Interviewer: The target is the archaeal 50S ribosomal protein L38e: MPREIFSTEEFLKLAENAYHCRVKRTKDTVKLKLRTKKILYTYKTDPSAAEQLIKQINCDIIEL

The starting antibody Fv, with its heavy chain (HC) and light chain (LC) each numbered sequentially, is: VH: QVQLQESGPGLVKPSETLSLTCTVSGGFDTKGYILYTWIRQSPGKGLEWIGHISTGGDTDYNPSLKSRLTISIDTSKTQFSLKLSSVTAADTAIYYCVRTDDATMPVIWGQGTMVTVSS VL: DIQMTQSPSSLSASVGDRVTITCQASQDIDDNLNWYQQKPGKAPKLLIYDADTLQTGVPSRFSGSGSGTDFTFTISSLQPEDIATYFCQHGYDVPYAFGGGTKVEIK

Predicted complex (target, then binder):
């Protein structure tokens, strides 16, 4: 079930238990989608913030 | 190489129980977000999601069918099944078994099996 | 429950034409919208997921767009092998639901 998250702190905490993070890039926005057991969490951010978050997480990265 | 194949009777009498099995060649993917799903297709209602089960046994059912519906999984046989009780002509459809995640990829469909409810 | 309203129910077009199919969700589903192609006697085949992402191996003449409630599927140049019925499907929350389908024919 999709859920939107709104903070980097929450994103990093949820990423600890994610199977993977899907990265969907649009013009000005990057969607980072964390696949956990029951919930797909979506965090929307700017490209530079997204690159920093990707470097901090340990799960597999899937570029869409 | 994962393949899904539906099996079961093609003809079921009204008021009886429709029972189908899906055999998952290549085995179950046991990640919790992978769902083993039943979908049906009829001329009257088109494609209709019936419900799904995880390898841990967690289910969700379409509310329109929930009172008559059981989906089960047998991990030792790599099979999951559908039972729909008290069938009527409205349950005549092609039934597909499908491996899905919660809302996205990968999606693997069986070839479908026709079930007719008739006297 | 989320309903998907798909239009048109059928269309007829010439080879090379641009074909557009729409789906409207009864509530905001972000980009959680898939497009399937179904040829007679076959199971549906996923073409597009997450509203606009092409499945591997799908020709580039197929595309999707939209977010929220309004979604569009486009075949940029219709080919004879594209005769099929096309369905949208949301994966936002259970129960999942399909659009009513669009039958595409060559005139």
């Amino acid at each position: 079930m999709p859920r939107e998250i709104f903070s980097t702190e929450e994103f990093l905490k949820l990423a600890e238990n994610a199977y993977h993070c899907r990265v969907k890039r649009t013009k000005d926005t990057v969607k980072l989608k964390l696949r956990t057991k029951k919930i797909l969490y979506t965090y929307k951010t700017d490209p530079s913030a997204a690159e920093q978050l990707i470097k901090q997480i340990n799960c597999d990265i899937i570029e869409l | 190489q994962v393949q899904l194949q539906e099996s079961g009777p093609g003809l079921v009498k009204p008021s009886e129980t429709l029972s189908l099995t899906c055999t998952v060649s290549g085995g179950f993917d046991t990640k919790g977000y992978i769902l083993y799903t039943w979908i049906r297709q009829s001329p009257g209602k088109g494609l209709e999601w019936i419900g799904h089960i995880s390898t841990g046994g967690d289910t969700d059912y379409n509310p329109s069918l929930k009172s008559r519906l059981t989906i089960s999984i047998d991990t030792s046989k790599t099979q999951f099944s559908l039972k729909l009780s008290s069938v009527t002509a409205a349950d005549t459809a092609i039934y597909y078994c499908v491996r899905t995640d919660d809302a996205t990829m990968p999606v693997i469909w069986g070839q479908g099996t026709m079930v007719t409810v008739s006297s | 429950d989320i309903q998907m309203t798909q239009s048109p129910s059928s269309l007829s077009a010439s080879v090379g034409d641009r074909v557009t199919i729409t789906c409207q969700a009864s509530q905001d589903i972000d980009d959680n919208l898939n497009w399937y192609q179904q040829k007679p006697g076959k199971a549906p085949k996923l073409l597009i997921y997450d509203a606009d992402t092409l499945q591997t191996g799908v020709p580039s003449r197929f595309s999707g767009s939209g977010s929220g409630t309004d979604f569009t599927f486009t075949i940029s140049s219709l080919q004879p092998e594209d005769i099929a019925t096309y369905f949208c499907q949301h994966g936002y929350d259970v129960p999942y639901a399909f659009g009513g389908g669009t039958k595409v024919e060559i005139k």

Designer: All structures and binding effects here are model predictions, so experiments might show something different.

Interviewer: Should HC Thr30Lys + HC Gly56Asp be avoided?

Designer: No, the pair boosts predicted binding and becomes the running best. In CDR-H2, HC Asp56 forms a salt bridge with target Lys37, which glycine could not. Position 30 in CDR-H1 makes no lasting contact either way, so the new charge pair is the likelier cause.

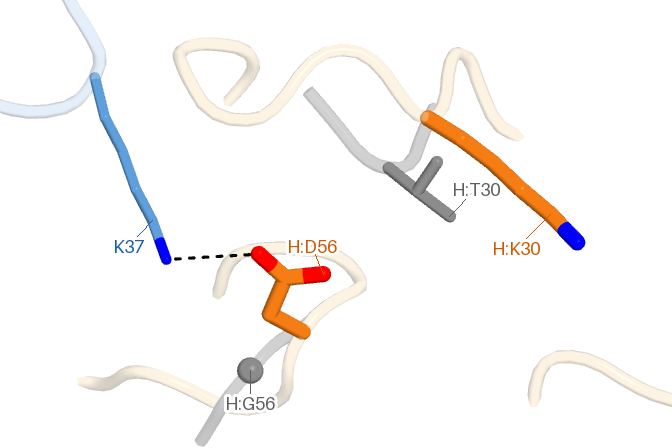
HC Thr30Lys + HC Gly56Asp with target Lys37, showing old side chains in gray, new ones in orange and the target in blue. Only one of the repeated predictions is pictured each time, with dashes for its possible hydrogen bonds; the description keeps to bonds found in a majority of the models.

Interviewer: So if I introduce HC Tyr33Arg + HC Asp102Ser, does binding go down?

Designer: Yes, it is predicted to drop sharply. HC Tyr33 in CDR-H1 lies against target Tyr19, His20 and Arg35, while arginine retains only Tyr19. In CDR-H3, serine gives up HC Asp102's salt bridges to target Arg22 and Arg35. The binder shifts, losing bridges to target Lys37 and Lys44 too. Adding positive charge while removing an acid probably suits this basic surface poorly.

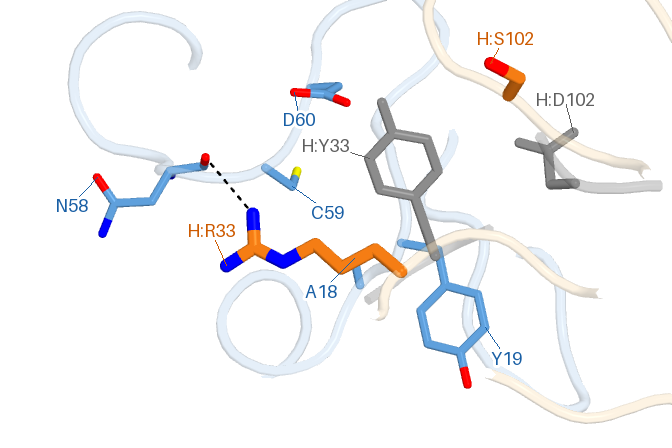
HC Tyr33Arg + HC Asp102Ser near target Tyr19, Asn58 and Asp60, with the old binder overlaid on the new pose.

Interviewer: Give me a call on HC Tyr33Val + LC Thr53Tyr + LC Asp93Ile: keep, cut, or indifferent?

Designer: Cut; modelled binding worsens. HC Val33 touches target Tyr19 but no longer His20 or Arg35. LC Tyr53 in CDR-L2 gains target Lys24 and Leu64, and LC position 93 in CDR-L3 trades target Met1 for Ile39. The pose moves, breaking bridges to target Arg35 and Lys44 while adding one to Lys38. Losing the broad ring at HC 33 may outweigh the gains.

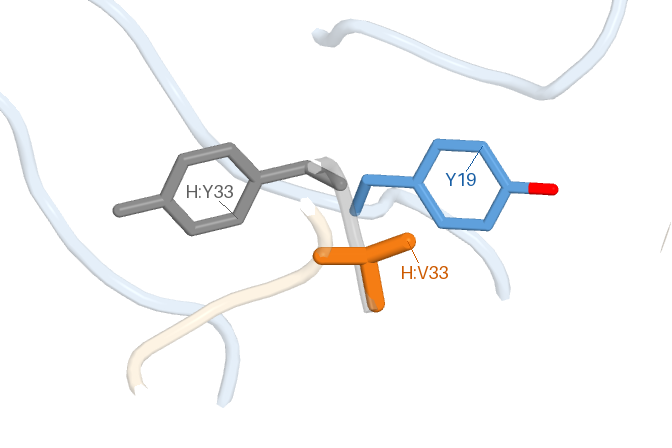
HC Tyr33Val beside target Tyr19, with the old binder overlaid on the new pose.

Interviewer: Does the HC Asp102Gly + LC Asp30Glu variant bind the target more tightly than the running best?

Designer: No, predicted binding is essentially unchanged, so the running best stands. HC Gly102 loses both arginine bridges. In CDR-L1, the longer LC Glu30 leaves target Lys31 and Lys44 to lie along Arg3 and Glu4, hydrogen bonding to the Glu4 backbone. LC Asp52 picks up target Lys31. These new contacts may compensate, so HC Asp102 is not always indispensable.

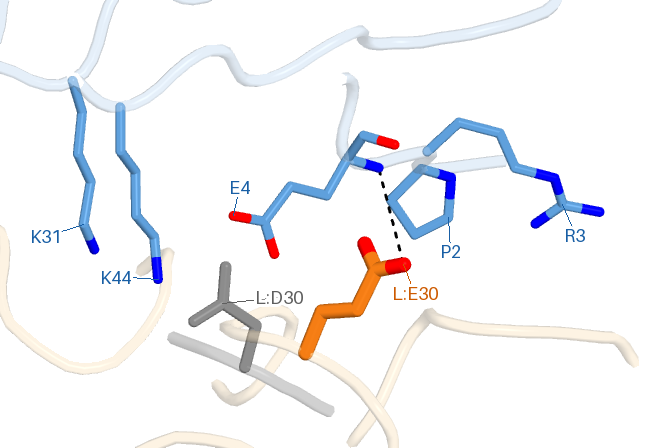
LC Asp30Glu among target Pro2, Arg3, Glu4, Lys31 and Lys44.

Interviewer: Is the HC Gly32Trp + HC Met105Asp variant predicted to bind more strongly?

Designer: No, it appears to bind more weakly. The backbone hydrogen bond from HC Gly32 to target Tyr19 gives way to tryptophan resting against Tyr19 and Lys37. HC Asp105 finds no partner where methionine grazed target Arg22, and HC Asp102 loses its Arg22 bridge. The added bulk may not repay those polar losses.

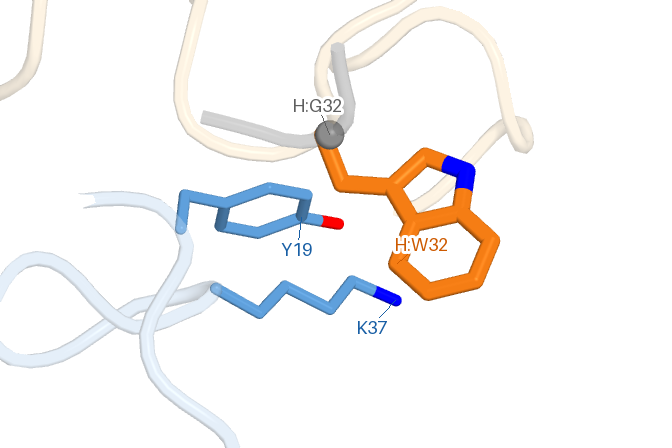
HC Gly32Trp with target Tyr19 and Lys37.

Interviewer: Should HC Thr104Lys + LC Asp93His be avoided?

Designer: Yes, predicted binding drops. HC Lys104 reaches target Ile62, where threonine has no stable contact in the running best, while LC His93 lets go of target Met1. Several contacts form elsewhere, so the cause is unclear. Both replacements make the binder less negative, which may hurt against a basic target.

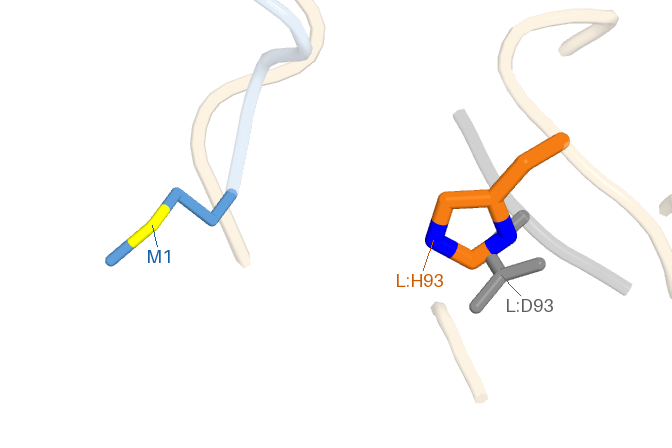
LC Asp93His near target Met1.

Interviewer: If I introduce HC Gly32Trp + HC Asp102Gly, does binding go down?

Designer: Yes, the prediction falls steeply. Tryptophan again exchanges the backbone hydrogen bond for contact with target Tyr19, and HC Gly102 forfeits the bridges to target Arg22 and Arg35. Glycine was tolerated there alongside LC Glu30, so I suspect the tryptophan, or the lack of compensating contacts.

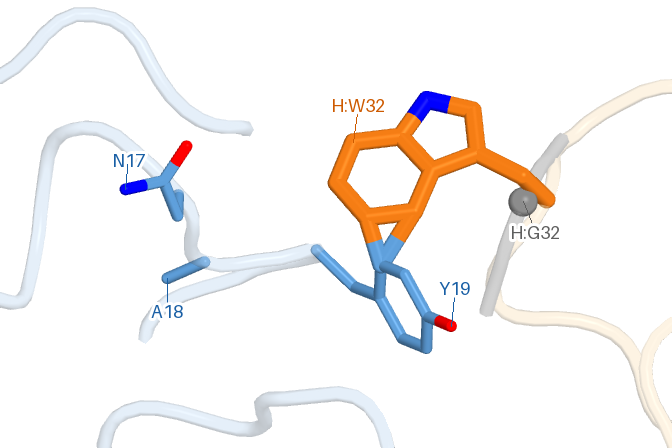
HC Gly32Trp near target Asn17, Ala18 and Tyr19, with the old binder overlaid on the new pose.

Interviewer: Keep, cut, or indifferent on HC Asp58Gly + HC Asp102Leu?

Designer: Cut; computed binding worsens. Glycine removes the CDR-H2 salt bridge between HC Asp58 and target Lys37. HC Leu102 still leans on target Arg35 but cannot pair with its charge or that of Arg22. Removing acids from both loops with nothing gained plausibly explains it.

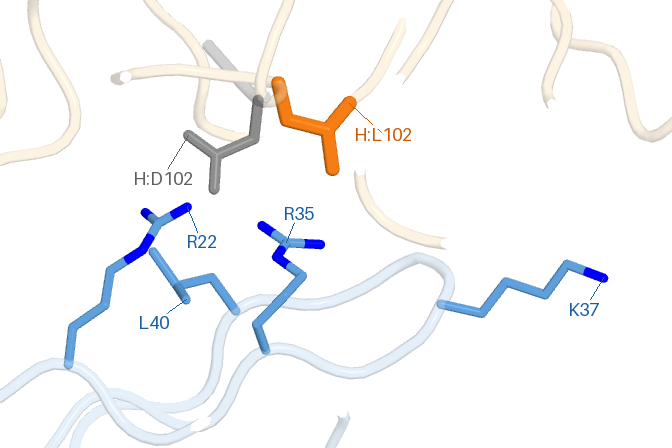
HC Asp102Leu with target Arg22, Arg35, Lys37 and Leu40.

Interviewer: Does HC Tyr33Phe + HC Met105Thr bind more tightly than the running best?

Designer: No, modelled binding barely changes, and neither replacement is carried forward. HC Phe33 preserves the contacts with target Tyr19, His20 and Arg35, and HC Thr105 loses only a glancing touch on target Arg22. Compared with arginine and valine at HC 33, this suggests the ring matters more than the hydroxyl.

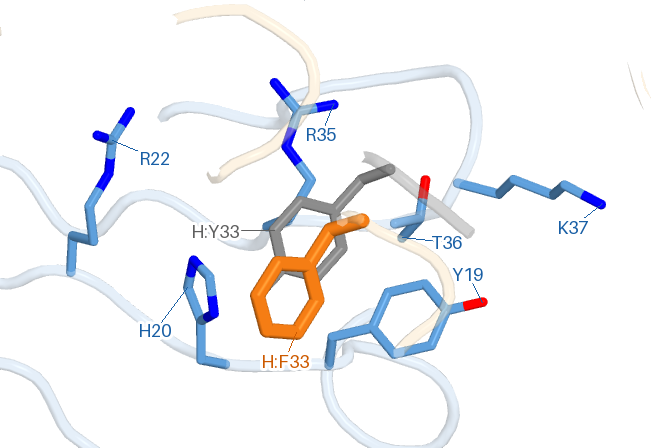
HC Tyr33Phe among target Tyr19, His20, Arg35 and Lys37.

Interviewer: Is LC Asn32Tyr + LC Thr53Ile predicted to bind more strongly?

Designer: Yes, it appears to, and it becomes the running best. LC Asn32 in CDR-L1 only brushes target Pro2, whereas tyrosine lies against Pro2, Lys33 and Leu40 and hydrogen bonds to Thr42. LC Ile53 meets target Lys24 and Leu64, which threonine did not hold. Lysine stems are nonpolar, so both replacements probably bury useful surface while the neighbouring acids remain.

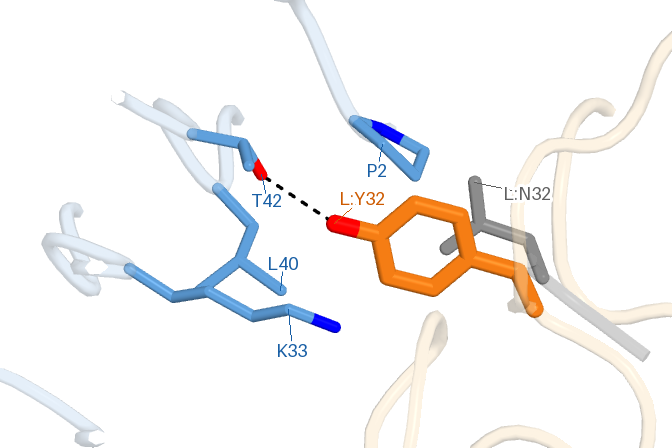
LC Asn32Tyr with target Pro2, Lys33, Leu40 and Thr42.

Interviewer: Should HC Pro106Arg + HC Val107Thr be avoided?

Designer: No, predicted binding rises, making this the running best. Neither CDR-H3 position holds the target before or after, so the effect seems indirect, perhaps through loop shape. Hydrogen bonds appear from HC Tyr33 to the target Lys37 backbone, HC Asp56 to target Tyr19, and HC Asp102 to target His20. CDR-H1 meanwhile gives up some contact with target Tyr19 and His20.

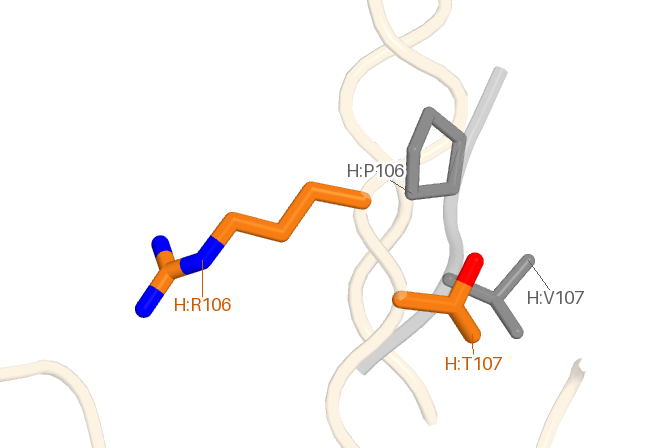
HC Pro106Arg + HC Val107Thr, with the old binder overlaid on the new pose and no target residue close enough to draw.

Interviewer: So if I introduce HC Asp102Glu + LC Ile53Asn, does binding go down?

Designer: Yes, by a large margin in the prediction. HC Glu102 keeps the bridge to target Arg35 but loses the close fit and hydrogen bond with His20. Polar LC Asn53 hardly reaches target Lys24 and Leu64. Charge is conserved, so side-chain length and nonpolar contact are the likely issues.

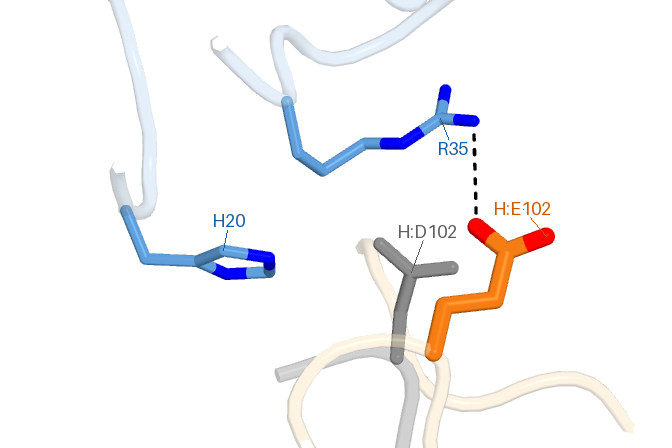
HC Asp102Glu with target His20 and Arg35.

Interviewer: What is your call on LC Tyr49Leu + LC Asp52Phe?

Designer: Cut; predicted binding is far worse. In the running best, framework residue LC Tyr49 rests on target Leu64, and LC Asp52 in CDR-L2 pairs with target Lys24. Losing the ring or the charge could matter, but the variant has no reliable pose, so its contacts are unknown.

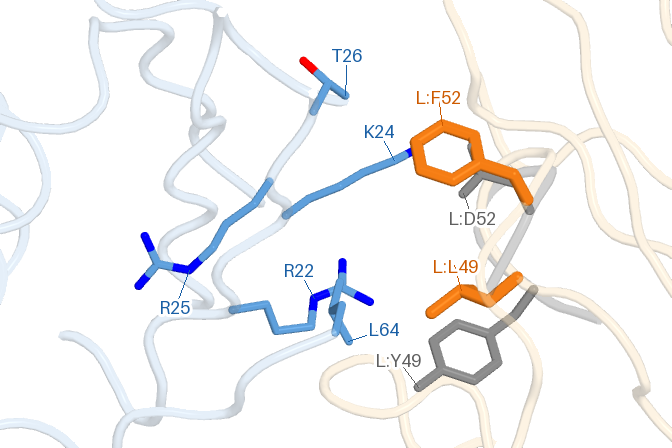
LC Tyr49Leu + LC Asp52Phe near target Arg22, Lys24 and Leu64.

Interviewer: Does HC Asp56Gly + LC Ile53Thr bind more tightly than the running best?

Designer: No, predicted binding is weaker. Both restore starting residues. HC Gly56 loses the hydrogen bond to target Tyr19 and most contact with Lys37, while LC Thr53 leaves target Leu64 and just skims Lys24. That supports the earlier replacements without separating their contributions.

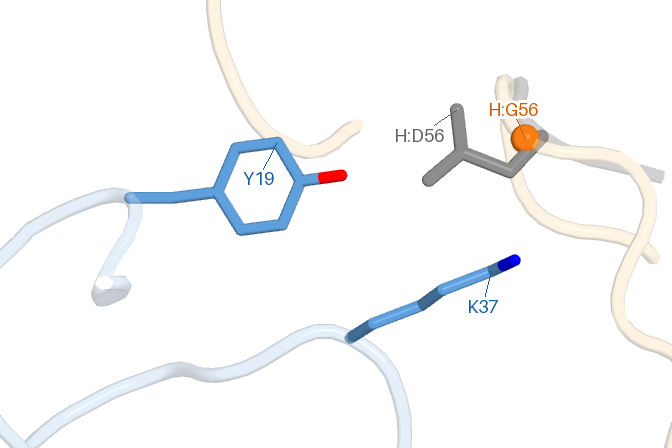
HC Asp56Gly with target Tyr19 and Lys37.

Interviewer: Is HC Gly32Lys + LC Leu33Phe + LC Gly91Asn predicted to bind more strongly?

Designer: Yes, it appears stronger and becomes the running best. HC Lys32 only grazes target Tyr19, as glycine did by this stage, and neither LC position engages the target. HC Asp102 and HC Ala103 gain backbone hydrogen bonds with target Arg22, although some contacts with target Lys37, Thr42 and Leu64 lapse. The loops may settle differently, but no single replacement can be credited.

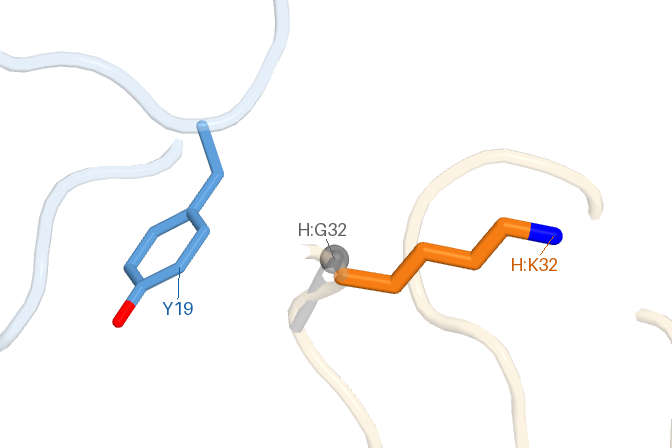
HC Gly32Lys beside target Tyr19.

Interviewer: Should HC Asp58Arg + LC Asp93Arg be avoided?

Designer: Not necessarily; the pair is neutral in the prediction, and the running best stays. HC Arg58 loses aspartate's bridge, now with target Lys38, and HC Asp56 loses its hydrogen bond to target Tyr19. LC Arg93 still touches target Met1. The contacts don't explain this tolerance, but it shows that net charge alone is a poor guide.

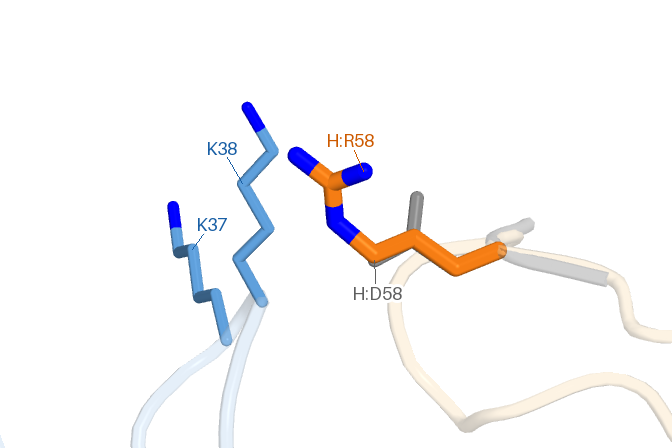
HC Asp58Arg near target Lys37 and Lys38.

Interviewer: If I introduce HC Lys31Arg + LC Asp30Leu, does binding go down?

Designer: Yes, modelled binding drops heavily. HC Arg31 loses only a faint contact with target Tyr19, but LC Leu30 abandons the bridges to target Lys31 and Lys44 and merely brushes Arg3, Glu4 and Thr42. HC Tyr33 also slips off target Arg35 and Lys37. The tolerated glutamate lost those bridges too, but made a new hydrogen bond, which leucine's side chain cannot.

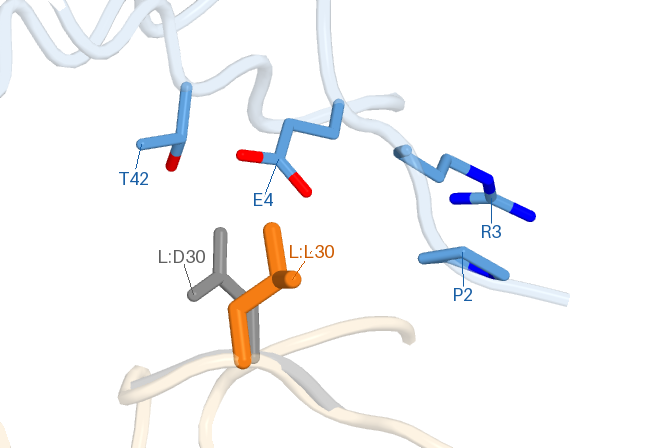
LC Asp30Leu near target Pro2, Arg3, Glu4 and Thr42, with the old binder overlaid on the new pose.

Interviewer: Keep, cut, or indifferent on LC Ile53Val + LC Tyr92Phe?

Designer: Indifferent; predicted binding is flat, so the running best remains. LC Phe92 in CDR-L3 covers target Met1 and Pro2 as tyrosine does, suggesting the hydroxyl is dispensable. The smaller LC Val53 loses target Lys24 and scarcely meets Leu64, but LC Asp50 gains contact with Leu64, perhaps compensating.

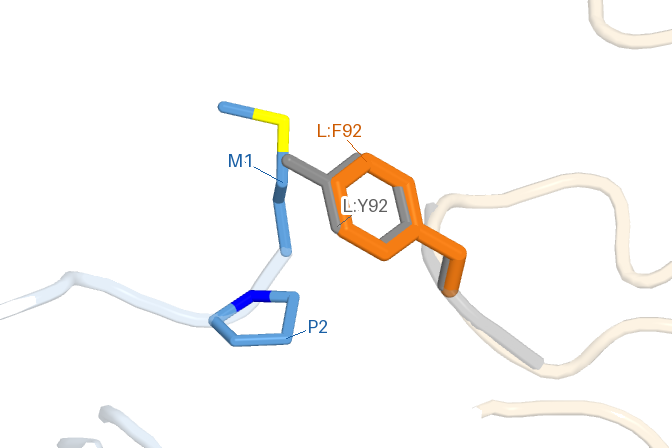
LC Tyr92Phe with target Met1 and Pro2.

Interviewer: Which design comes out best overall?

Designer: The one carrying HC Thr30Lys + HC Gly32Lys + HC Gly56Asp + HC Pro106Arg + HC Val107Thr + LC Asn32Tyr + LC Leu33Phe + LC Thr53Ile + LC Gly91Asn. It is predicted to bind far better than the start, with a confidently modelled interface.

Its sequence is: VH: QVQLQESGPGLVKPSETLSLTCTVSGGFDKKKYILYTWIRQSPGKGLEWIGHISTDGDTDYNPSLKSRLTISIDTSKTQFSLKLSSVTAADTAIYYCVRTDDATMRTIWGQGTMVTVSS VL: DIQMTQSPSSLSASVGDRVTITCQASQDIDDYFNWYQQKPGKAPKLLIYDADILQTGVPSRFSGSGSGTDFTFTISSLQPEDIATYFCQHNYDVPYAFGGGTKVEIK

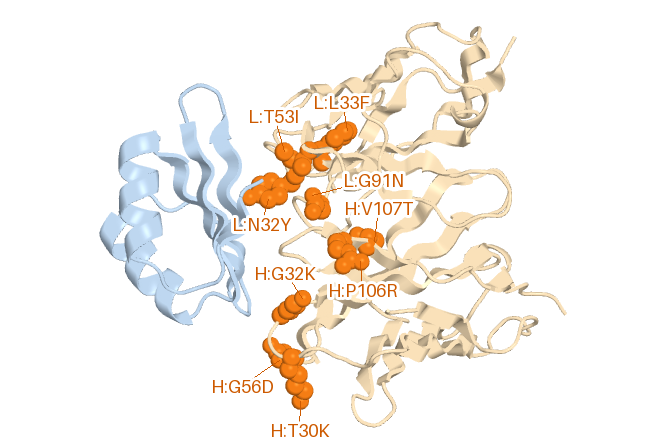
The whole final complex, with the target pale blue, the binder pale orange and side chains that differ from the start as orange spheres.

Interviewer: What does this target want from a binder?

Designer: The predictions favor well-placed acids facing its basic strands. LC Asp30, Asp31, Asp50 and Asp52 together engage target Arg22, Lys24, Lys31, Lys33 and Lys44. HC Asp102 fits against target His20, Arg22 and Arg35, and HC Asp56 meets target Tyr19 and Lys37. The charges at HC 58 and LC 93 look more negotiable.

They also favor aromatic rings at HC 33 against target Tyr19 and Arg35, at LC 32 against target Pro2, Lys33 and Leu40, and at LC 92 against target Met1 and Pro2. LC 53 suits a branched nonpolar side chain near target Lys24 and Leu64, and replacements away from the interface can help too.

They disfavor losing the ring at HC 33, tryptophan at HC 32, small polar residues at LC 53, leucine at LC 30, replacing LC Tyr49 and Asp52 together, and most changes to HC Asp102. Since every variant combines replacements, each preference remains an inference.